# Recognition of hypoxanthine phosphoribosyltransferase by a helical minibinder

Hypoxanthine phosphoribosyltransferase is an enzyme of purine salvage. The binder in this study is a 63-residue miniprotein that meets it with two helices. All structures and binding effects described here are computed, and none has been measured.

Target sequence: MKERVEVMISADAISKRLEEMAEQIYEDFGGEQVELVCVLKGAVMTLTELSKRLKMPVTMSFMDVSSYGNGTESSGKIKILRDLDEDISGKNVLLIEDIIDSGRTLSHLRDLLLKREPKSFKICTLLDKPDRRVADVPVDYVGFTIPDAFVVGYGLDYAQRYRNLNYVGILHFDEA

Starting binder: DDDDESASLRALREQFLELIKFQKERNMSVPDNIANTFISIAKKDGMDELLEEFMKRMEEIMQ

This is the structural model for those sequences.
Amino acid sequence: MKERVEVMISADAISKRLEEMAEQIYEDFGGEQVELVCVLKGAVMTLTELSKRLKMPVTMSFMDVSSYGNGTESSGKIKILRDLDEDISGKNVLLIEDIIDSGRTLSHLRDLLLKREPKSFKICTLLDKPDRRVADVPVDYVGFTIPDAFVVGYGLDYAQRYRNLNYVGILHFDEA
Amino acid sequence: DDDDESASLRALREQFLELIKFQKERNMSVPDNIANTFISIAKKDGMDELLEEFMKRMEEIMQ
């Protein structure tokens, strides 16, 4: 099997879109301080580049979760592998993810974080694959809506490869 | 396999170093949790040489 990456969303397009989203986020939060919550590992690049463009004070924290994908219809239940270092109670929280597709894991994570009683809570994803959606999750900021394609880059990996690409590409598997 | 995991972790290292550099430039200080997050990831994966390089470069940024 031979892997090939076709560019779908260029680095320049992503940079421009991140600027647009950062402006909207600034307006929506009224210039108030925001705690960026990053889901490891895929969202780190998006968090880093978005944070450079946000003009309000920001703090950030990192979370690592996995889904329970056994035995039942993928329930979207999550296991916290690494929890946040600090309490988010009373903070303006912006959750950063690389992609939403089914929405199951993100829906469960949203419910879990809301129980911690932030002052406000919004979700930003770089990518949205709505054709795969099964859980209704309000995503407040979407970088790009994409078709049902296997994507890598900008933090998204396949078998630990391609995470470092500064663009989003479609991964193809060709006959060797 | 090992090369693939190392490449992924090197990419992540570069993003954390970029973030630390930006935080230092913007605020003149960097919250400990940023560096501690990468350190935790690298230790879990057993990539001590990547961690040594990270620590060295972080110290250079913080000077």

The target's site includes a helix bearing Val44, Met45, Leu47, Thr48, Ser51 and Lys52, and a neighbouring strand bearing Met60 and Phe62. Together with Leu40, these present a largely nonpolar surface. Around it lie polar and charged residues, among them Lys41, Asp64, Arg82, Asp85 and a loop containing Gln160, Arg161 and Arg163.

In the starting model, the binder's first helix runs from that loop along the target helix, while its second helix lies against the strand and the target's Leu40. Each variant mutates the running best, initially the starting binder, and is compared with it. Mutations always refer to binder positions.

## 1. S8D

S8D comes out ahead in the prediction. In the binder's first helix, Ser8 hydrogen-bonds to the target's Gln160 and Arg163 and rests against Gln160. Asp8 lies against both residues and forms a salt bridge with Arg163, and the binder's Glu5 now reaches Gln160 too.

A carboxylate complements the positive guanidinium group of arginine, and this pairing appears to outweigh the nearby negative charge of the target's Asp157. The variant becomes the running best.

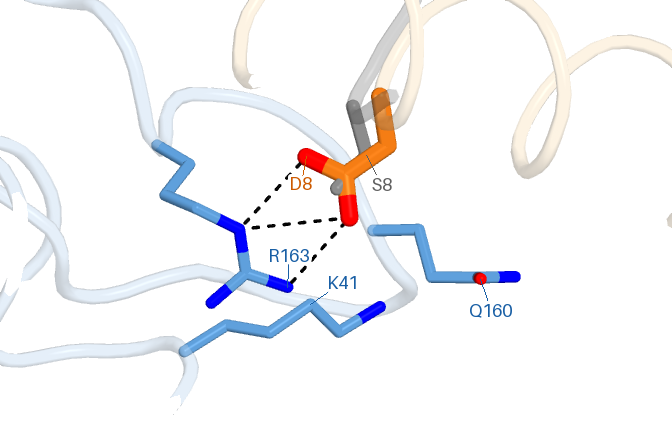
S8D with the target's Lys41, Gln160 and Arg163, in the close-up colours of gray for the old side chain, orange for the new one and blue for target residues. The close-ups each come from a single predicted structure, whose polar contacts are dashed; only those that persist from model to model count as bonds in the text.

## 2. E5K + S40D

The prediction puts E5K + S40D ahead. At position 5 in the first helix, lysine leans on the target's Gln160 as glutamate did. In the second helix, Ser40 only grazes the target's Arg82, whereas Asp40 makes a salt bridge with it. The binder's Asn33 also gains contact with the target's Asp85, and the binder's Lys44 pairs with the target's Asp64.

The new ion pairs could help, as could reversing a charge in the binder's very acidic N-terminus, but this comparison cannot separate the mutations. Both are carried forward in the running best.

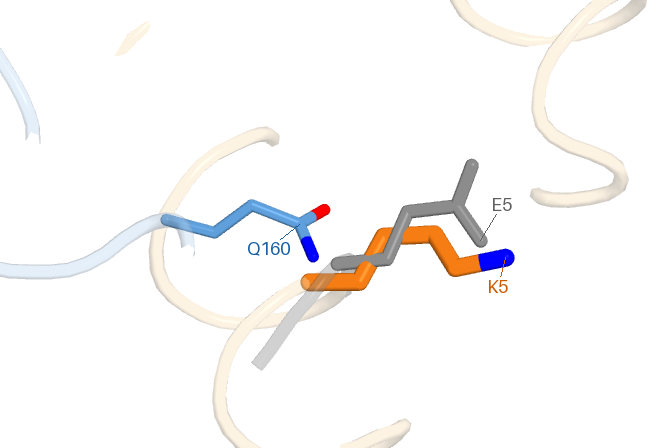
E5K beside the target's Gln160.

## 3. S29P + D45E

S29P + D45E falls far behind in the prediction. Position 29 is in the binder's connecting loop and makes no lasting target contact as either serine or proline. In the second helix, Asp45 forms a salt bridge with the target's Lys41, which Glu45 fails to keep.

The longer side chain may misplace the carboxylate, or proline may restrict the loop that arranges the helices. Neither mutation can be blamed alone, and neither is kept.

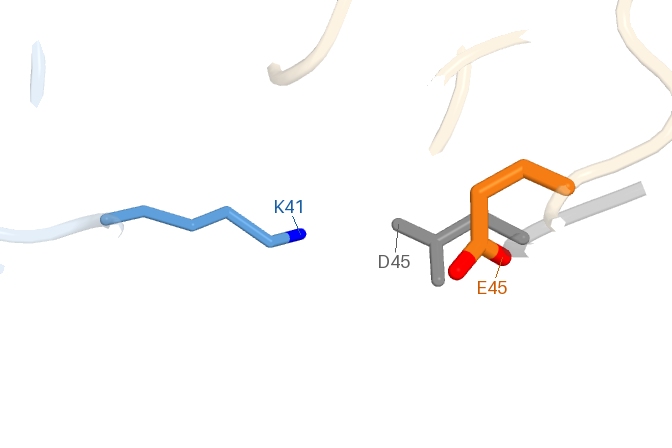
D45E with the target's Lys41.

## 4. K21R

K21R comes out level with the running best in the prediction. Neither lysine nor arginine at this first-helix position holds a steady contact with the target. An exchange that preserves charge away from the interface would be expected to matter little. Lys21 stays.

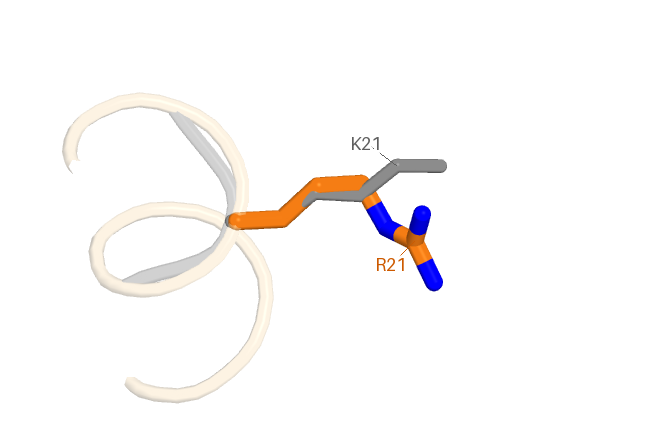
K21R, with no target residue near enough to be drawn.

## 5. D8F + R26Y

With D8F + R26Y, the design drops far behind in the prediction. Phe8 lies against the target's Lys41 and Arg163 but cannot form the salt bridge of Asp8. At the other end of the first helix, Arg26 hydrogen-bonds to the backbone of the target's Ser51, Leu54 and Met56, while Tyr26 merely brushes Lys55.

The binder's Gln15 gains contact with the target's Val44. However, binder residues Lys5, Leu12 and Glu18 lose their respective contacts with Gln160 and Lys41 and salt bridge with Lys52. Arginine can donate hydrogen bonds to several backbone carbonyls at once, which tyrosine cannot. Losing polar anchors at both ends plausibly loosens the helix, though the share of each mutation is unknown. The running best stands.

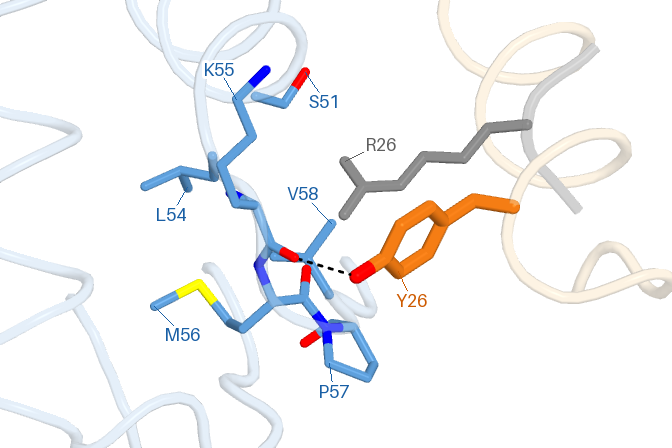
R26Y with the target's Ser51, Leu54, Lys55, Met56, Pro57 and Val58.

## 6. L19Y

L19Y lands behind in the prediction. Leu19, on the first helix, nestles among the target's Leu47, Thr48, Met60 and Phe62. Tyr19 keeps Thr48 and Met60 but trades Leu47 and Phe62 for Ser51 and Lys52, with a hydrogen bond to Ser51.

Although the binder's Asn33 gains contact with the target's Phe62, other binder residues give ground. Glu18 stops packing against Lys52, Gln23 leaves Met60, and Arg26 loses its bond to the Ser51 backbone. The long, polar-tipped ring seems to fit this hydrophobic patch less well than leucine, and its hydrogen bond does not compensate. Leu19 is retained.

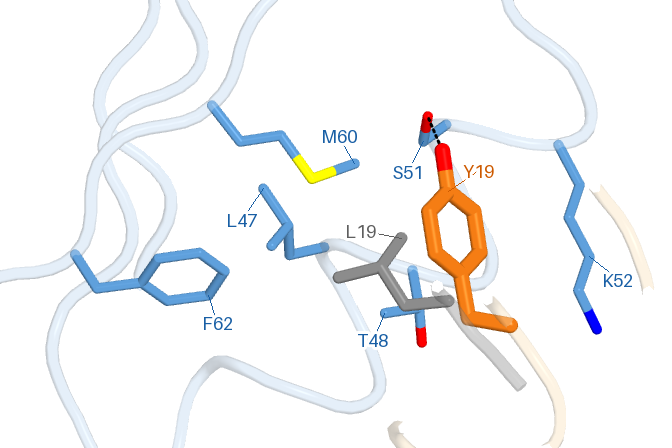
L19Y among the target's Leu47, Thr48, Ser51, Lys52, Met60 and Phe62.

## 7. D8N + L19K

The prediction places D8N + L19K far behind, and no reliable bound arrangement emerges, so the new contacts cannot be described. Asparagine lacks the charge with which Asp8 pairs with the target's Arg163. Lysine would bring a charge into the nonpolar surroundings of Leu19, where shedding its water would be costly. Either change could contribute, and both are dropped.

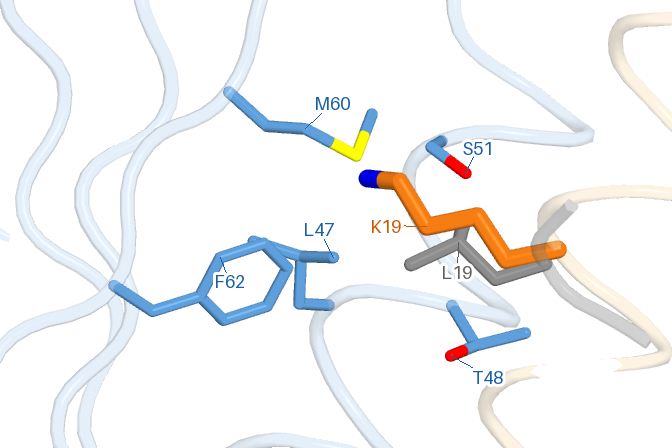
L19K, with the variant laid onto the earlier design's pose beside the target's Leu47, Thr48, Ser51, Met60 and Phe62.

## 8. L19S

L19S comes out behind in the prediction. Of leucine's partners on the target, serine reaches only Thr48, giving up Leu47, Met60 and Phe62. The binder's Gln23 also loses the target's Met60, and its Arg26 loses the backbone bonds to Ser51 and Leu54.

Serine is probably too small and polar to fill the space. Together with the tyrosine result, this suggests that both shape and hydrophobicity matter here, and that Leu19 helps seat the next turns of the helix. The running best keeps leucine.

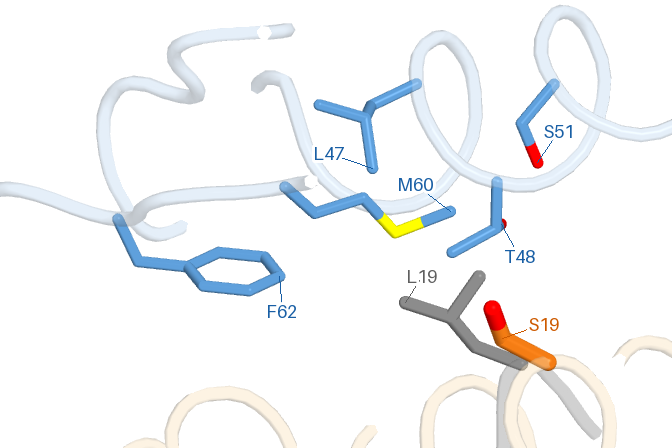
L19S with the target's Leu47, Thr48, Ser51, Met60 and Phe62.

## 9. I41V

For I41V, the prediction is essentially a tie. The binder's Ile41, in the second helix, sits against the target's Leu40. Valine, shorter by one carbon, makes only glancing contact with the target's Leu40 and Lys41. Close packing at this spot therefore seems to contribute little. Ile41 remains in the running best.

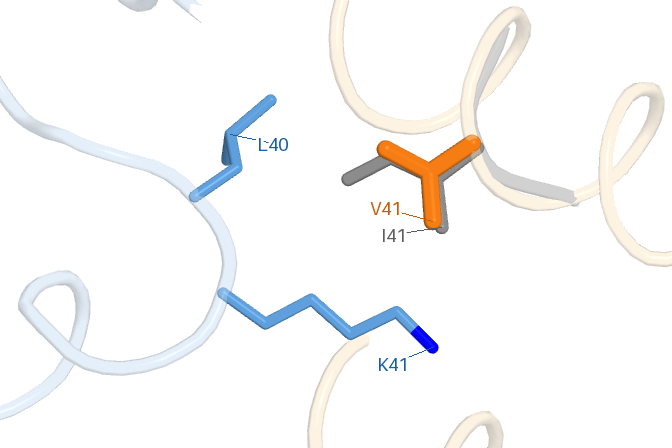
I41V near the target's Leu40 and Lys41.

## 10. L19W + Q23V

L19W + Q23V ends up far behind in the prediction, with no dependable placement on the target. In the running best, Leu19 fills the hydrophobic patch and Gln23, a helical turn away, lies against the target's Met60.

Tryptophan may be too bulky for the space leucine occupies, while valine has less reach than glutamine and is less favourable in a helix. These explanations remain conjectures for a double mutation with no contacts to inspect. Neither change is adopted.

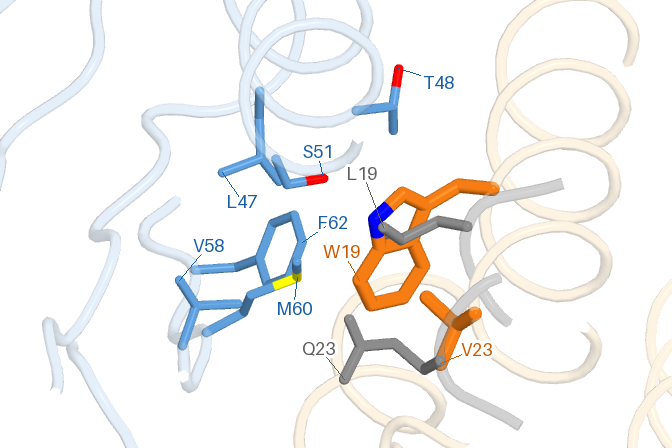
L19W + Q23V with the target's Leu47, Thr48, Ser51, Val58, Met60 and Phe62.

## 11. E18D

E18D comes out neither ahead nor behind in the prediction. Glu18, in the first helix, both lies along the target's Lys52 and forms a salt bridge with it. The shorter Asp18 keeps the bridge without the packing and sits near the target's like-charged Glu49. The binder's Gln23 loses contact with the target's Met60.

Either acid appears adequate for pairing with this lysine. Glu18 is kept.

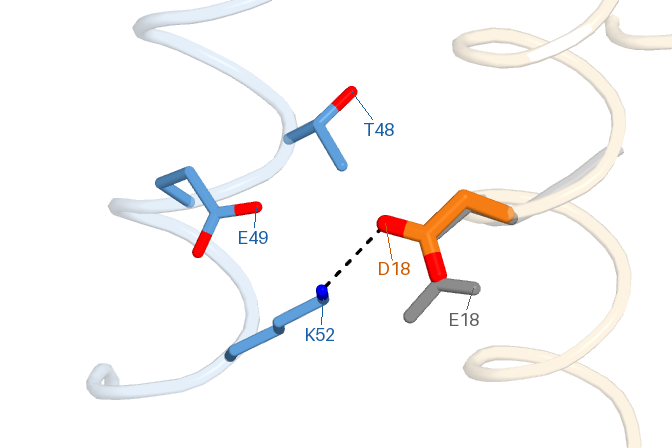
E18D with the target's Thr48, Glu49 and Lys52.

## 12. D4R + F22Y

In the prediction, D4R + F22Y trails the running best. Asp4, near the start of the first helix, rests against the target's Arg161 in a salt bridge, whereas Arg4 sets a positive charge beside it. Further along, Tyr22 preserves the packing of Phe22 against the target's Lys52 and adds a hydrogen bond to that residue's backbone. The binder's Lys5 and Gln23 lose touch with the target's Gln160 and Met60, respectively.

Turning attraction into repulsion is a plausible cause, but the effect of tyrosine is not isolated. Both mutations are set aside.

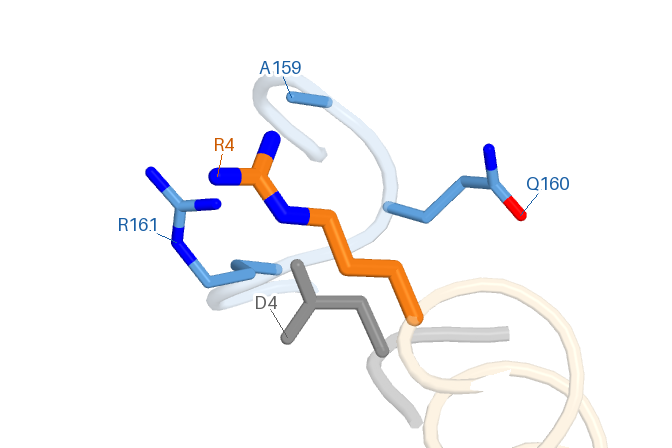
D4R with the target's Ala159, Gln160 and Arg161.

## 13. D40S

D40S, which restores the starting residue, draws about even in the prediction. The salt bridge from the binder's Asp40 to the target's Arg82 gives way to a faint contact, and the binder's Asn33 loses the target's Asp85.

This ion pair appears dispensable, perhaps because water competes well for both charges. Since the variant retains Lys5, it also suggests that E5K supplied much of the gain in variant 2, although the contacts at position 5 do not explain why. The running best keeps Asp40.

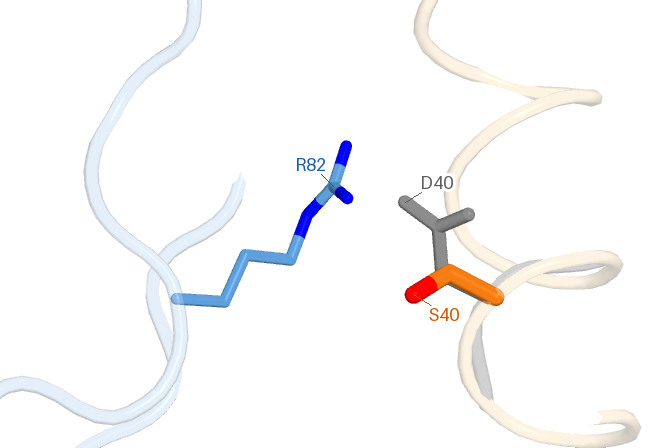
D40S beside the target's Arg82.

## 14. K5W + N33T

K5W + N33T finishes behind in the prediction. Trp5 lies against the target's Gln160, as Lys5 does, and adds a hydrogen bond to it. In the second helix, Asn33 hydrogen-bonds to the backbone of the target's Met60 and touches Asp85. Thr33 bonds to Asp85 but gives up the backbone interaction.

The cost may come from losing that hold on the target strand, from removing the positive charge at position 5, or from both. The running best is unchanged.

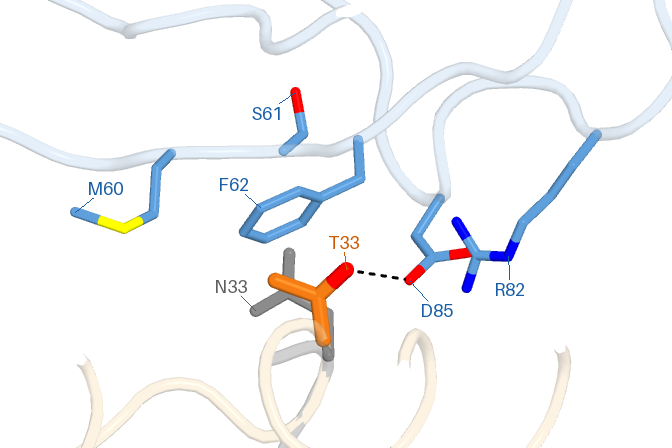
N33T with the target's Met60, Ser61, Phe62, Arg82 and Asp85.

## 15. E18D + F22K

The prediction leaves E18D + F22K far behind, without a trustworthy model of the complex. In the running best, Glu18 and Phe22 both engage the target's Lys52.

Because E18D alone made little difference, suspicion falls on F22K, though the two may interact. It replaces a ring that lies against the target lysine with a positive side chain that would be expected to repel it. Neither mutation is carried forward.

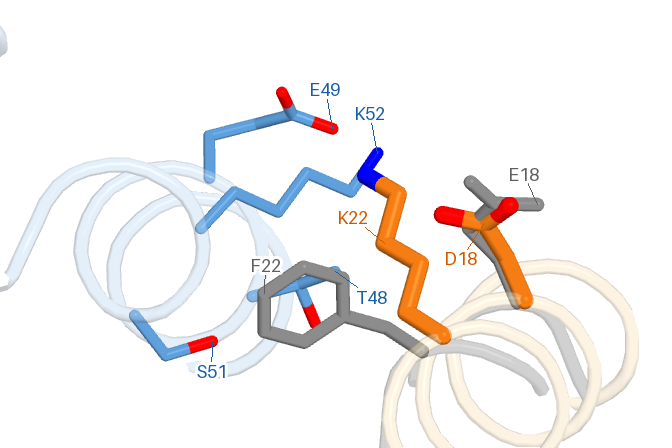
E18D + F22K, with the variant laid onto the earlier design's pose beside the target's Thr48, Glu49, Ser51 and Lys52.

## 16. D8S

Reverting position 8 with D8S puts the design behind in the prediction. Ser8 still touches the target's Gln160 and hydrogen-bonds to Arg163, but the salt bridge is gone. This mirrors variant 1 in a different background and supports the inference that a negative charge here is worth more than a neutral hydrogen bond. Asp8 stays.

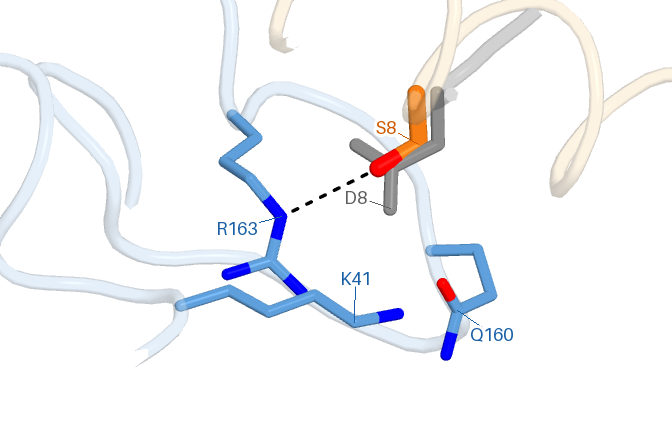
D8S with the target's Lys41, Gln160 and Arg163.

## The resulting design

The overall best is variant 2, which differs from the start by E5K + S8D + S40D. It comes out far ahead of the starting binder in the prediction, and its interface is modelled with confidence.

Final binder: DDDDKSADLRALREQFLELIKFQKERNMSVPDNIANTFIDIAKKDGMDELLEEFMKRMEEIMQ

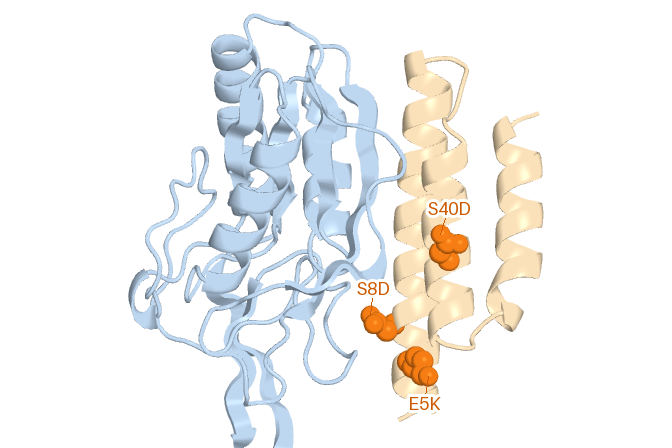
The whole final complex, with the target in pale blue, the binder in pale orange and the side chains that differ from the start as orange spheres.

## What the target wants from a binder

The predictions favor a closely fitted hydrophobic centre. Leucine at binder position 19 suits the patch formed by the target's Leu47, Thr48, Met60 and Phe62, and every variant that puts a smaller, bulkier or charged residue there falls behind. The binder's Leu12, Phe16, Ile34 and Thr37 extend this packing in the model, although they are not varied.

At the rim, the best-supported preference is aspartate at binder position 8, facing the target's Arg163. Lysine at position 5 is favored more indirectly. Evidence from paired mutations suggests keeping Asp4 opposite the target's Arg161, Asp45 opposite its Lys41, an aromatic ring at position 22 against its Lys52, and Arg26 and Asn33 as hydrogen-bonding partners for its backbone.

There is latitude for either acid at binder position 18, lysine or arginine at 21, serine or aspartate at 40, and isoleucine or valine at 41. The predictions argue against placing positive charges beside the target's Lys52 or Arg161, and against trading the fit of the hydrophobic centre for an extra hydrogen bond.